The target is the bacterial glycine cleavage system protein H.

Target sequence: MSNIEQYVEIEDCWVGQCGQEFYVGLLPSTIEKIGNVTFVDRIPIGKILSKGAIIGILETSKLGDWPLKSPVNALVLAFNDKLNKNPALCIACDMDENWIVKCRVQGISVISDLGEARTR

Starting minibinder: SREARRYLRRLRIYIEHGALEAALDYIEYIAERLDERERRGEGDEEEDEELRELLYLIREYAEYLARRAAA

Predicted complex (target, then binder):
């Protein structure tokens, strides 16, 4: 399985690339800010979201209901279904497990066009 | 109910952030969840009907705000 090898940090999120698809999850600094998470909304699959648009709302221990905003112009492909049963995964340390959405980024095919790429 | 309060709290967040299209989508999502629950013979009919009535009013308000924003 191809793993996420590089990512960029955009606002509250990391954005990592795997093939033609991009994964979005919470940065450690965001996790410190919001605390534990209950993620109850399904993100609308197939929807195009502008950067800054609300993807969904997380129930958090430190900030209550907290709107997660898209870090990119995204075509939403999938929601991480593991979060339905175990929302705490989104605050885990493993990017292969803690991602929230999978998407295509409009007009972007390589991660370096989003910003400074970092190695995992 | 706790579930209904959760739905309404989140809908309020969409509206407060001016995400009116997302708010309208979320109203439809809630309505679909209520329809599915009713088809399964689950849930409280009185409570669900009260929620549907409130969602109708919130939809009218969100559509009003969207029309004002377009003018």
């Amino acid at each position: 399985m191809s793993n996420i090898e590089q990512y960029v940090e955009i606002e509250d999120c990391w954005v990592g690339q795997c093939g033609q698809e991009f994964y979005v999850g919470l940065l450690p600094s965001t996790i410190e800010k919001i605390g534990n998470v209950t993620f109850v909304d399904r993100i609308p699959i197939g929807k195009i979201l502008s950067k800054g648009a609300i993807i969904g709302i997380l129930e958090t221990s430190k900030l209550g209901d907290w709107p997660l905003k898209s870090p990119v112009n995204a075509l939403v492909l999938a929601f991480n279904d593991k979060l339905n049963k175990n929302p705490a995964l989104c605050i885990a340390c493993d990017m292969d497990e803690n991602w929230i959405v999978k998407c295509r980024v409009q007009g972007i095919s390589v991660i370096s066009d989003l910003g400074e790429a970092r190695t995992r | 109910s706790r579930e209904a309060r959760r739905y309404l709290r989140r809908l309020r967040i969409y509206i407060e952030h001016g995400a009116l299209e997302a708010a309208l989508d979320y109203i439809e999502y809630i309505a679909e969840r209520l329809d599915e629950r009713e088809r399964r013979g689950e849930g409280d009919e009185e409570e669900d009907e009260e929620l549907r009535e409130l969602l109708y009013l919130i939809r009218e308000y969100a559509e009003y705000l969207a029309r004002r924003a377009a003018a």

All structures and effects described here come from computation, and none was measured by experiment.

## Design 1: I13→W + A19→I

The starting binder is the first reference. It has no reliable placement on the target, so neither I13 in its first helix nor A19 in the following loop has known partners. Enlarging both is predicted to be damaging. The binder remains unplaced, leaving no contacts to explain why.

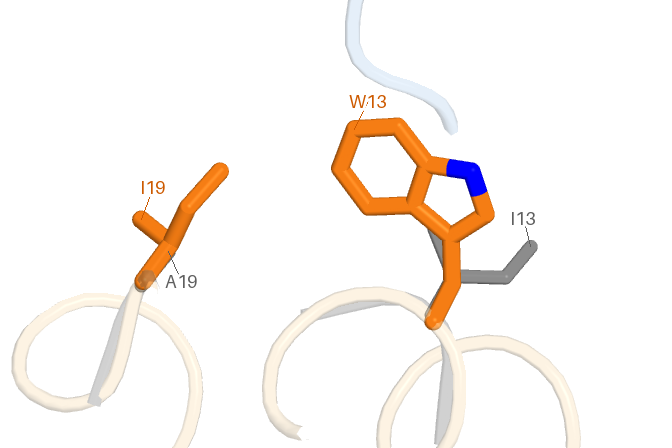
I13→W and A19→I, with the old binder overlaid on the new pose and no target residue close enough to draw; close-ups show old side chains gray, new ones orange and target residues blue. Each close-up shows one of several predicted models, with close polar atoms joined by dashes; the description keeps to bonds found in a majority of the models.

## Design 2: R12→K + E63→R

Binder R12 in helix 1 keeps its positive charge, while E63 in helix 3 has its charge reversed; neither has assignable contacts. The pair is predicted to be tolerated, with essentially no change. No dependable pose emerges, and the reference stays.

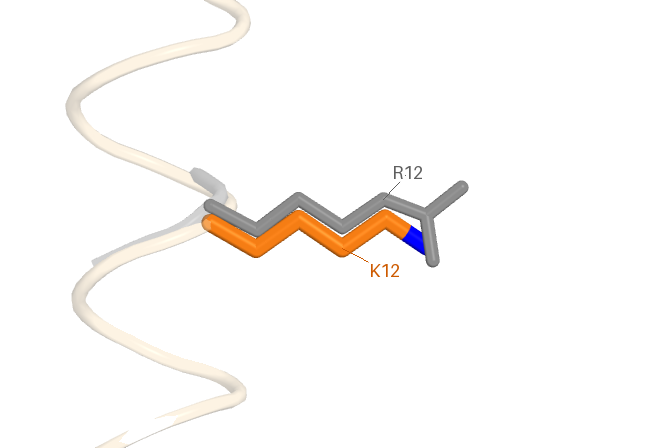
R12→K, with no target residue near enough to draw.

## Design 3: R9→Y + Y26→N

Helix 1 of the binder trades a charge for a ring, and helix 2 trades a ring for a small amide, both at positions without established partners. The predicted effect is damaging, and the pose is still uncertain.

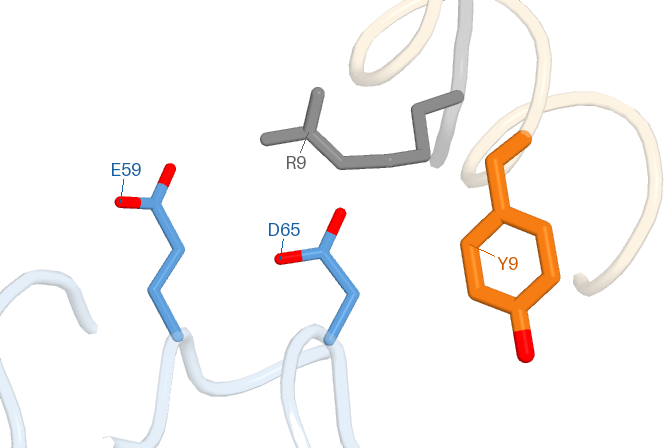
R9→Y beside target E59 and D65.

## Design 4: R9→M + Y14→L

Two helix 1 residues of the unplaced binder take nonpolar side chains. This is predicted to be damaging, with no trustworthy interface from which to read a cause.

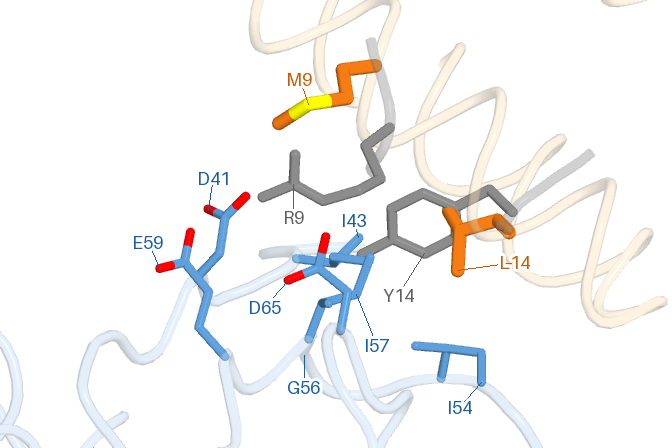
Y14→L and R9→M with target residues including I54, I57, E59 and D65.

## Design 5: R9→L + I13→R + H17→A + D25→L

Three substitutions fall in the binder's first helix and one in its second, none at a known contact. Together they are predicted to be damaging. The binder still does not settle, and their separate effects are unknown.

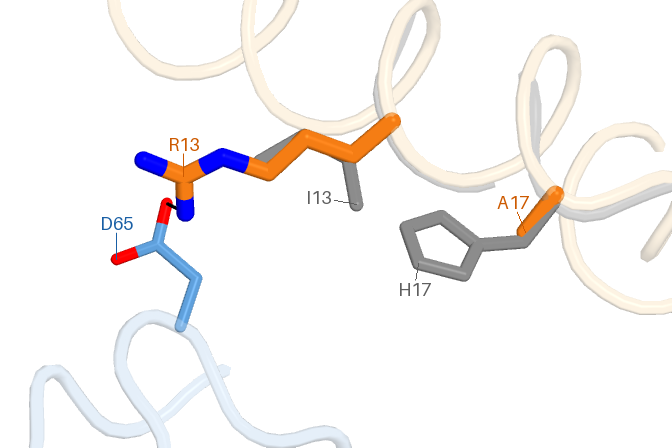
I13→R and H17→A near target D65, with the old binder overlaid on the new pose.

## Design 6: R9→M + Y14→N

Methionine is tried again at binder position 9, now with a small polar residue at 14; the old residues have no defined partners. As with leucine at 14, the combination is predicted to be damaging and yields no reliable pose.

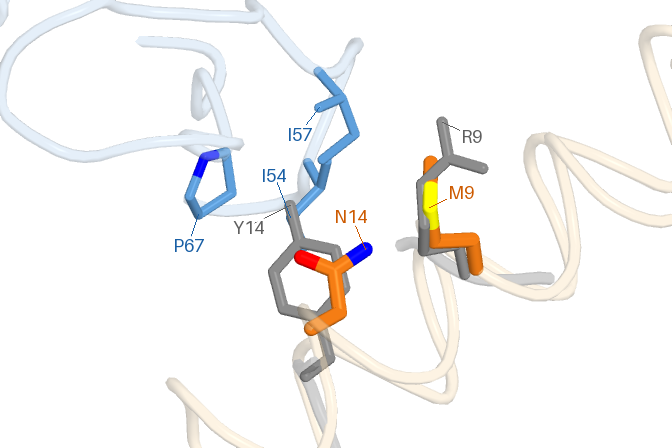
Y14→N and R9→M with target I54, I57 and P67, the old binder overlaid on the new pose.

## Design 7: I13→L + A19→K

Binder I13 becomes its isomer and loop residue A19 gains a positive charge, again with no known contacts to lose. The prediction is a damaging change, which the uncertain placement cannot explain.

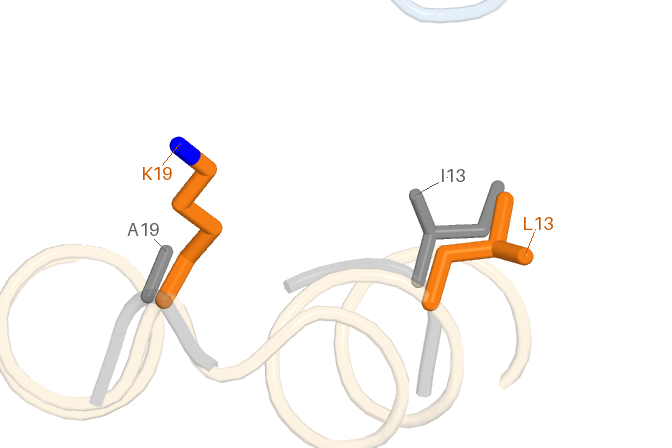
I13→L and A19→K, with the old binder overlaid on the new pose and no target residue within drawing range.

## Design 8: Y7→R + R10→H

Binder Y7 and R10 lie a turn apart in helix 1, without identifiable partners. Replacing them is predicted to be strongly advantageous, and this design becomes the reference.

The binder now has a well-defined pose. Its R7 forms a salt bridge with target D41. Its H10 rests against target F39, D41, I57, E59 and D65, hydrogen bonding to D41 and E59. Histidine plausibly suits this mixed patch because its compact ring can lie against nonpolar groups while its nitrogens engage carboxylates. This design alone cannot divide the credit between the substitutions.

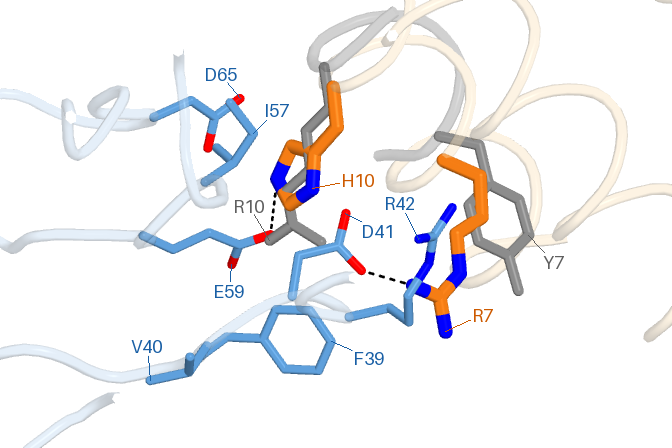
R10→H and Y7→R among target F39, D41, I57, E59 and D65.

## Design 9: H10→K + H17→D

Binder H10 occupies that mixed patch, and H17, two turns along, leans on target I54. Changing both is predicted to be severely damaging. The defined pose disappears. Lysine complements the nearby acids in charge but probably cannot reproduce the ring's shape and hydrogen bonds, although D17 could also contribute.

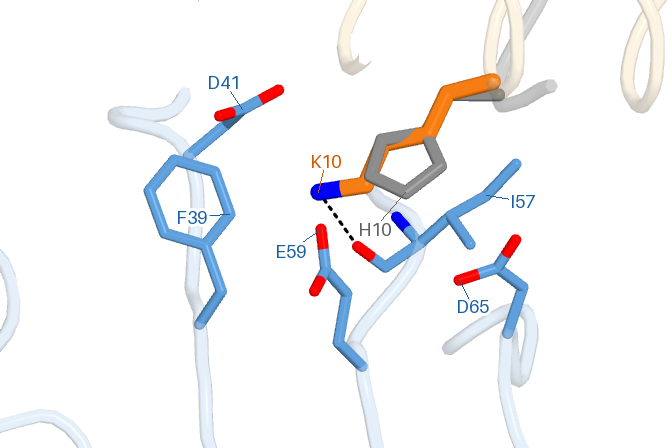
H10→K with target F39, D41, I57, E59 and D65.

## Design 10: A19→G + Y29→K

Binder A19 grazes target I54, and Y29 in helix 2 lies against target R42. These substitutions are predicted to be damaging.

G19 makes no lasting contact. Binder K29 and R33 form salt bridges to target D41, and binder H17 reaches target K69. However, binder H10 loses its hold on D41, and binder D25 its backbone hydrogen bond with target R42. The new charge pairs may come at the expense of more useful contacts.

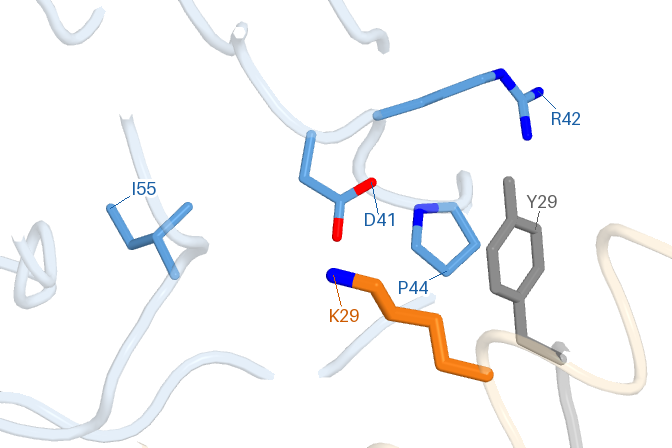
Y29→K near target D41, R42, P44 and I55.

## Design 11: H10→F + Y14→I + A19→H + Y29→F

In the reference, binder H10 hydrogen bonds to target D41 and E59, Y14 covers target I54 and I57, A19 skims I54, and Y29 meets target R42. The set is predicted to be damaging.

The pose survives. F10 keeps most of the histidine's packing but neither hydrogen bond. I14 touches target I43 and I57, H19 touches target A53 and I54, and F29 only brushes target D41 and P44. Binder Y26 gains target I43, while binder D25 loses its salt bridges to target R42 and K47. The added packing apparently fails to repay the lost polar interactions.

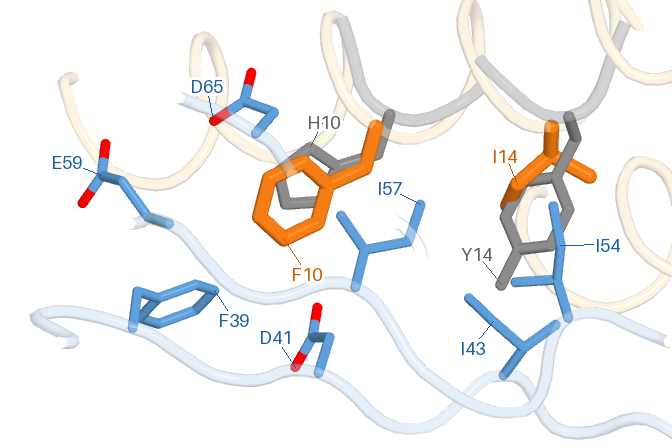
H10→F and Y14→I with target residues including F39, D41, I43, I54 and I57.

## Design 12: H10→R + I13→A

Binder position 10 returns to arginine, giving up the ring between target D41 and E59. I13, which sits against target I57, D65 and P67, is shortened. A large damaging effect is predicted, and the binder loses its placement. R7 is still present, so it is not sufficient to hold the pose when these neighbors change.

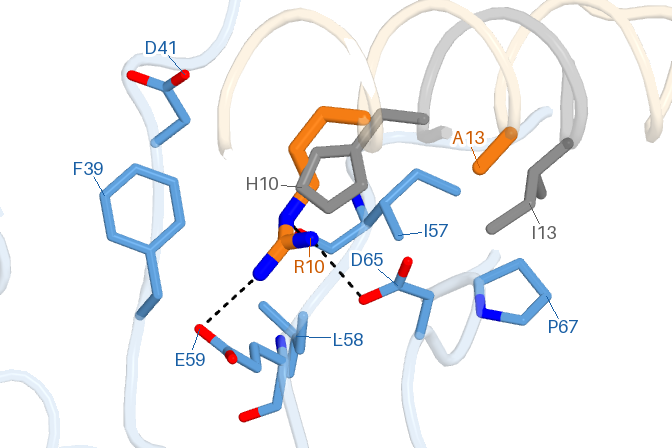
H10→R and I13→A with target residues including F39, I57, E59, D65 and P67.

## Design 13: R6→F + H10→L

Binder R6 lies on target F39 and pairs with target E59, both of which H10 also contacts. Making the two nonpolar is predicted to be very damaging. No reliable pose remains, probably because neither replacement offers the target's carboxylates a polar partner.

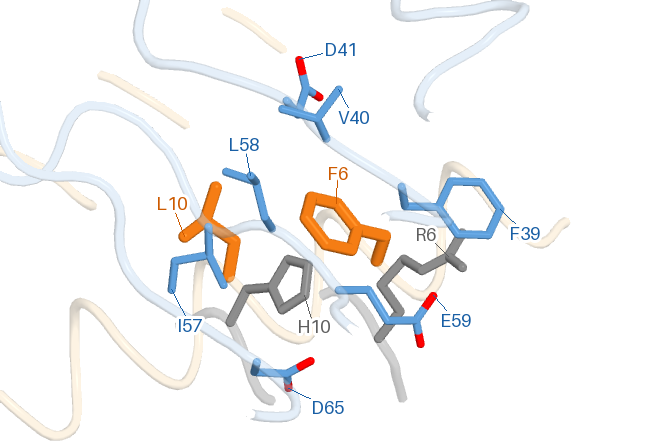
H10→L and R6→F with target residues including F39, D41, I57 and E59.

## Design 14: R7→F + H17→D

Binder R7 makes a salt bridge to target D41, and H17 touches target I54. The substitutions are predicted to be advantageous, and both pass into the new reference.

D17 keeps the I54 contact and adds a salt bridge to target K69, the likeliest source of the gain. F7 has no persistent partner, and binder D25 loses its backbone hydrogen bond with target R42. The pose evidently does not need R7, which points to H10 as the main contributor in design 8. D17 is also compatible with the pose, implicating K10 in design 9.

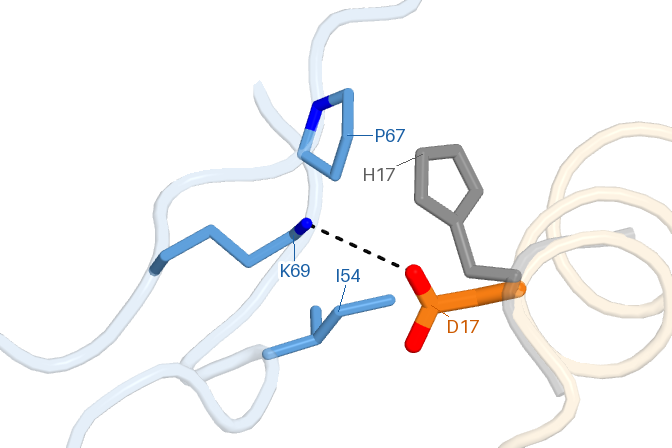
H17→D with target I54, P67 and K69.

## Design 15: H10→I + Y14→K + D17→M + Y29→F

All four binder residues touch the target: H10 at the patch around F39, Y14 at I54 and I57, D17 at I54 and K69, and Y29 at R42. Replacing them is predicted to be heavily damaging. The pose is lost. Removing polar partners while putting a charge beside two isoleucines is a plausible cause, but no single substitution can be blamed.

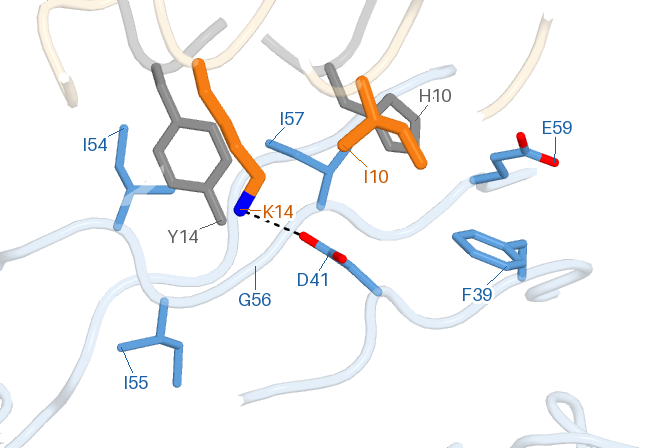
H10→I and Y14→K with target residues including F39, D41, I54, I57 and E59.

## Design 16: F7→R + A19→S + A22→L + A62→V

These binder positions span all three helices and a loop, and none holds a steady target contact in the reference. The combination is predicted to be advantageous, so all four are carried forward.

L22 in helix 2 now nestles against target K47, L49 and I54, and binder D25 adds packing against K47. R7 regains the salt bridge to target D41, S19 just reaches I54, and V62 makes no stable contact. Leucine filling a nonpolar site that alanine could not reach is a likely benefit, though the restored arginine may share the credit.

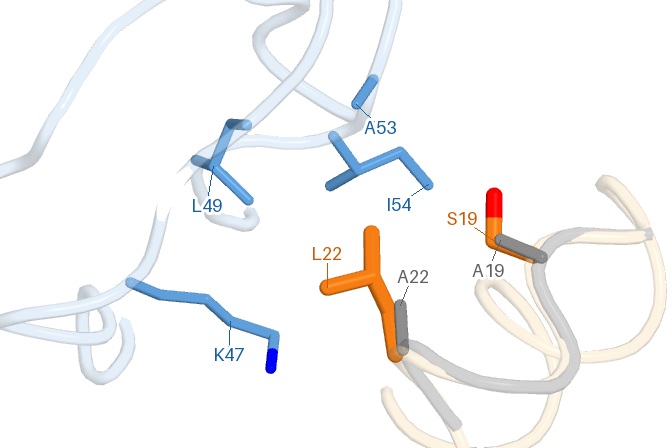
A22→L and A19→S with target K47, L49, A53 and I54.

## Design 17: R6→E + Y14→F + L22→M + D25→E

Binder R6 pairs with target E59, Y14 covers target I54 and I57, L22 fills the site by target L49, and D25 bridges target R42 and K47. The predicted result is strongly damaging.

E6 puts a negative charge beside E59, and E25 keeps K47 but loses R42. F14 retains both isoleucines, while M22 shifts to target I43 and L49. Binder H10 also loses target D65, and binder Y29 loses R42. Repulsion and missing salt bridges are the most apparent explanations.

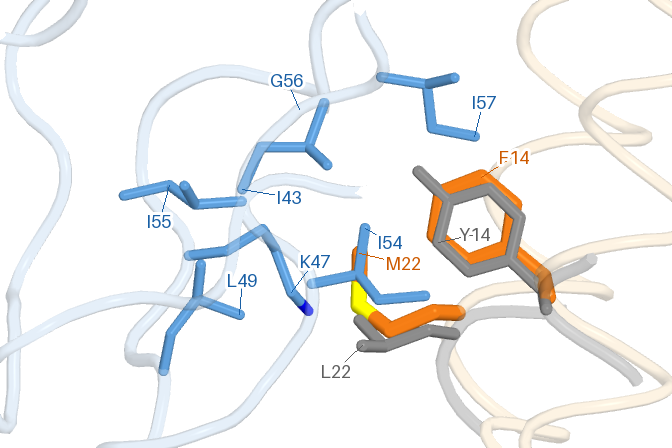
Y14→F and L22→M with target residues including I43, K47, L49, I54 and I57.

## Design 18: R6→I + Y14→M + D17→Q + L22→W

Binder R6 and D17 form salt bridges to target E59 and K69, respectively, while Y14 and L22 both rest on target I54. This set is predicted to be severely damaging.

I6 and Q17 keep their packing but lose the salt bridges. M14 holds only target I57, and W22 contacts target K47, I54 and I55, leaving L49. Binder H10 exchanges its hydrogen bonds to target D41 and E59 for one to D65. Binder R2 picks up E59 and binder Y29 picks up D41, apparently without compensating.

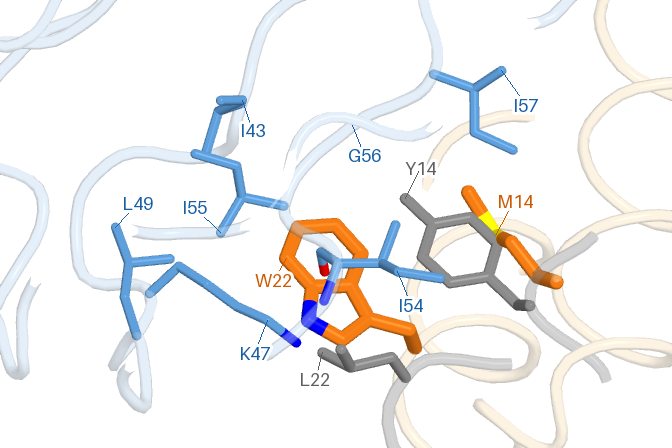
L22→W and Y14→M with target residues including K47, L49, I54, I55 and I57.

## Design 19: D17→E + S19→L

Binder D17 touches target I54 and pairs with target K69, while S19 lightly brushes I54. Lengthening both is predicted to be highly damaging.

Both new residues lie against I54, but E17 lacks the K69 salt bridge despite keeping the charge. Binder L22 gains target P44, whereas binder H10, I13 and Y14 lose target D65, P67 and I54, respectively. Extra bulk around I54 may nudge helix 1 out of position.

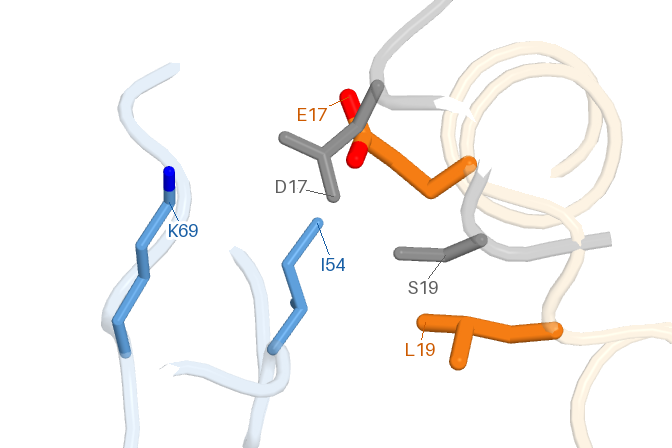
D17→E and S19→L beside target I54 and K69.

## What the predictions favor

Design 16 is the best overall, with a confidently modelled interface and a large predicted advantage over the start.

Final sequence: SREARRRLRHLRIYIEDGSLELALDYIEYIAERLDERERRGEGDEEEDEELRELLYLIREYVEYLARRAAA

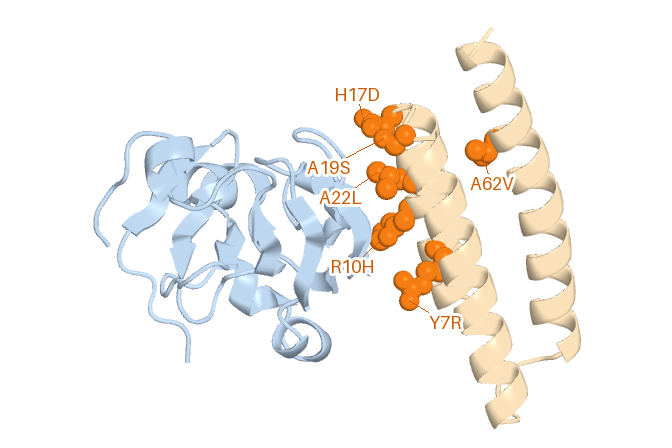
The final complex, with the target pale blue, the binder pale orange and side chains that differ from the start as orange spheres.

The predictions favor a binder whose first two helices cover the target's nonpolar strand residues and match the surrounding charges. Histidine at binder position 10 appears central, packing on target F39 and I57 and hydrogen bonding to D41 and E59. Every design that replaces it is predicted to be damaging, and only the one with phenylalanine keeps a defined pose. Arginines at binder positions 6, 7 and 9 complement target D41, E59 and D65, although R7 is dispensable for the pose.

Binder I13, Y14 and L22 supply moderately sized aliphatic and aromatic surfaces for target P67, I57, I54 and L49. Short acids suit binder positions 17 and 25, with D17 facing target K69 and D25 facing R42 and K47. Binder Y26 hydrogen bonds to target D41, and Y29 rests on target R42.

The predictions argue against an acid at binder position 6, glutamate in place of either aspartate, extra bulk at 19, and new contacts that pull H10 away from its partners. Because every design combines substitutions, these preferences for individual positions remain inferences.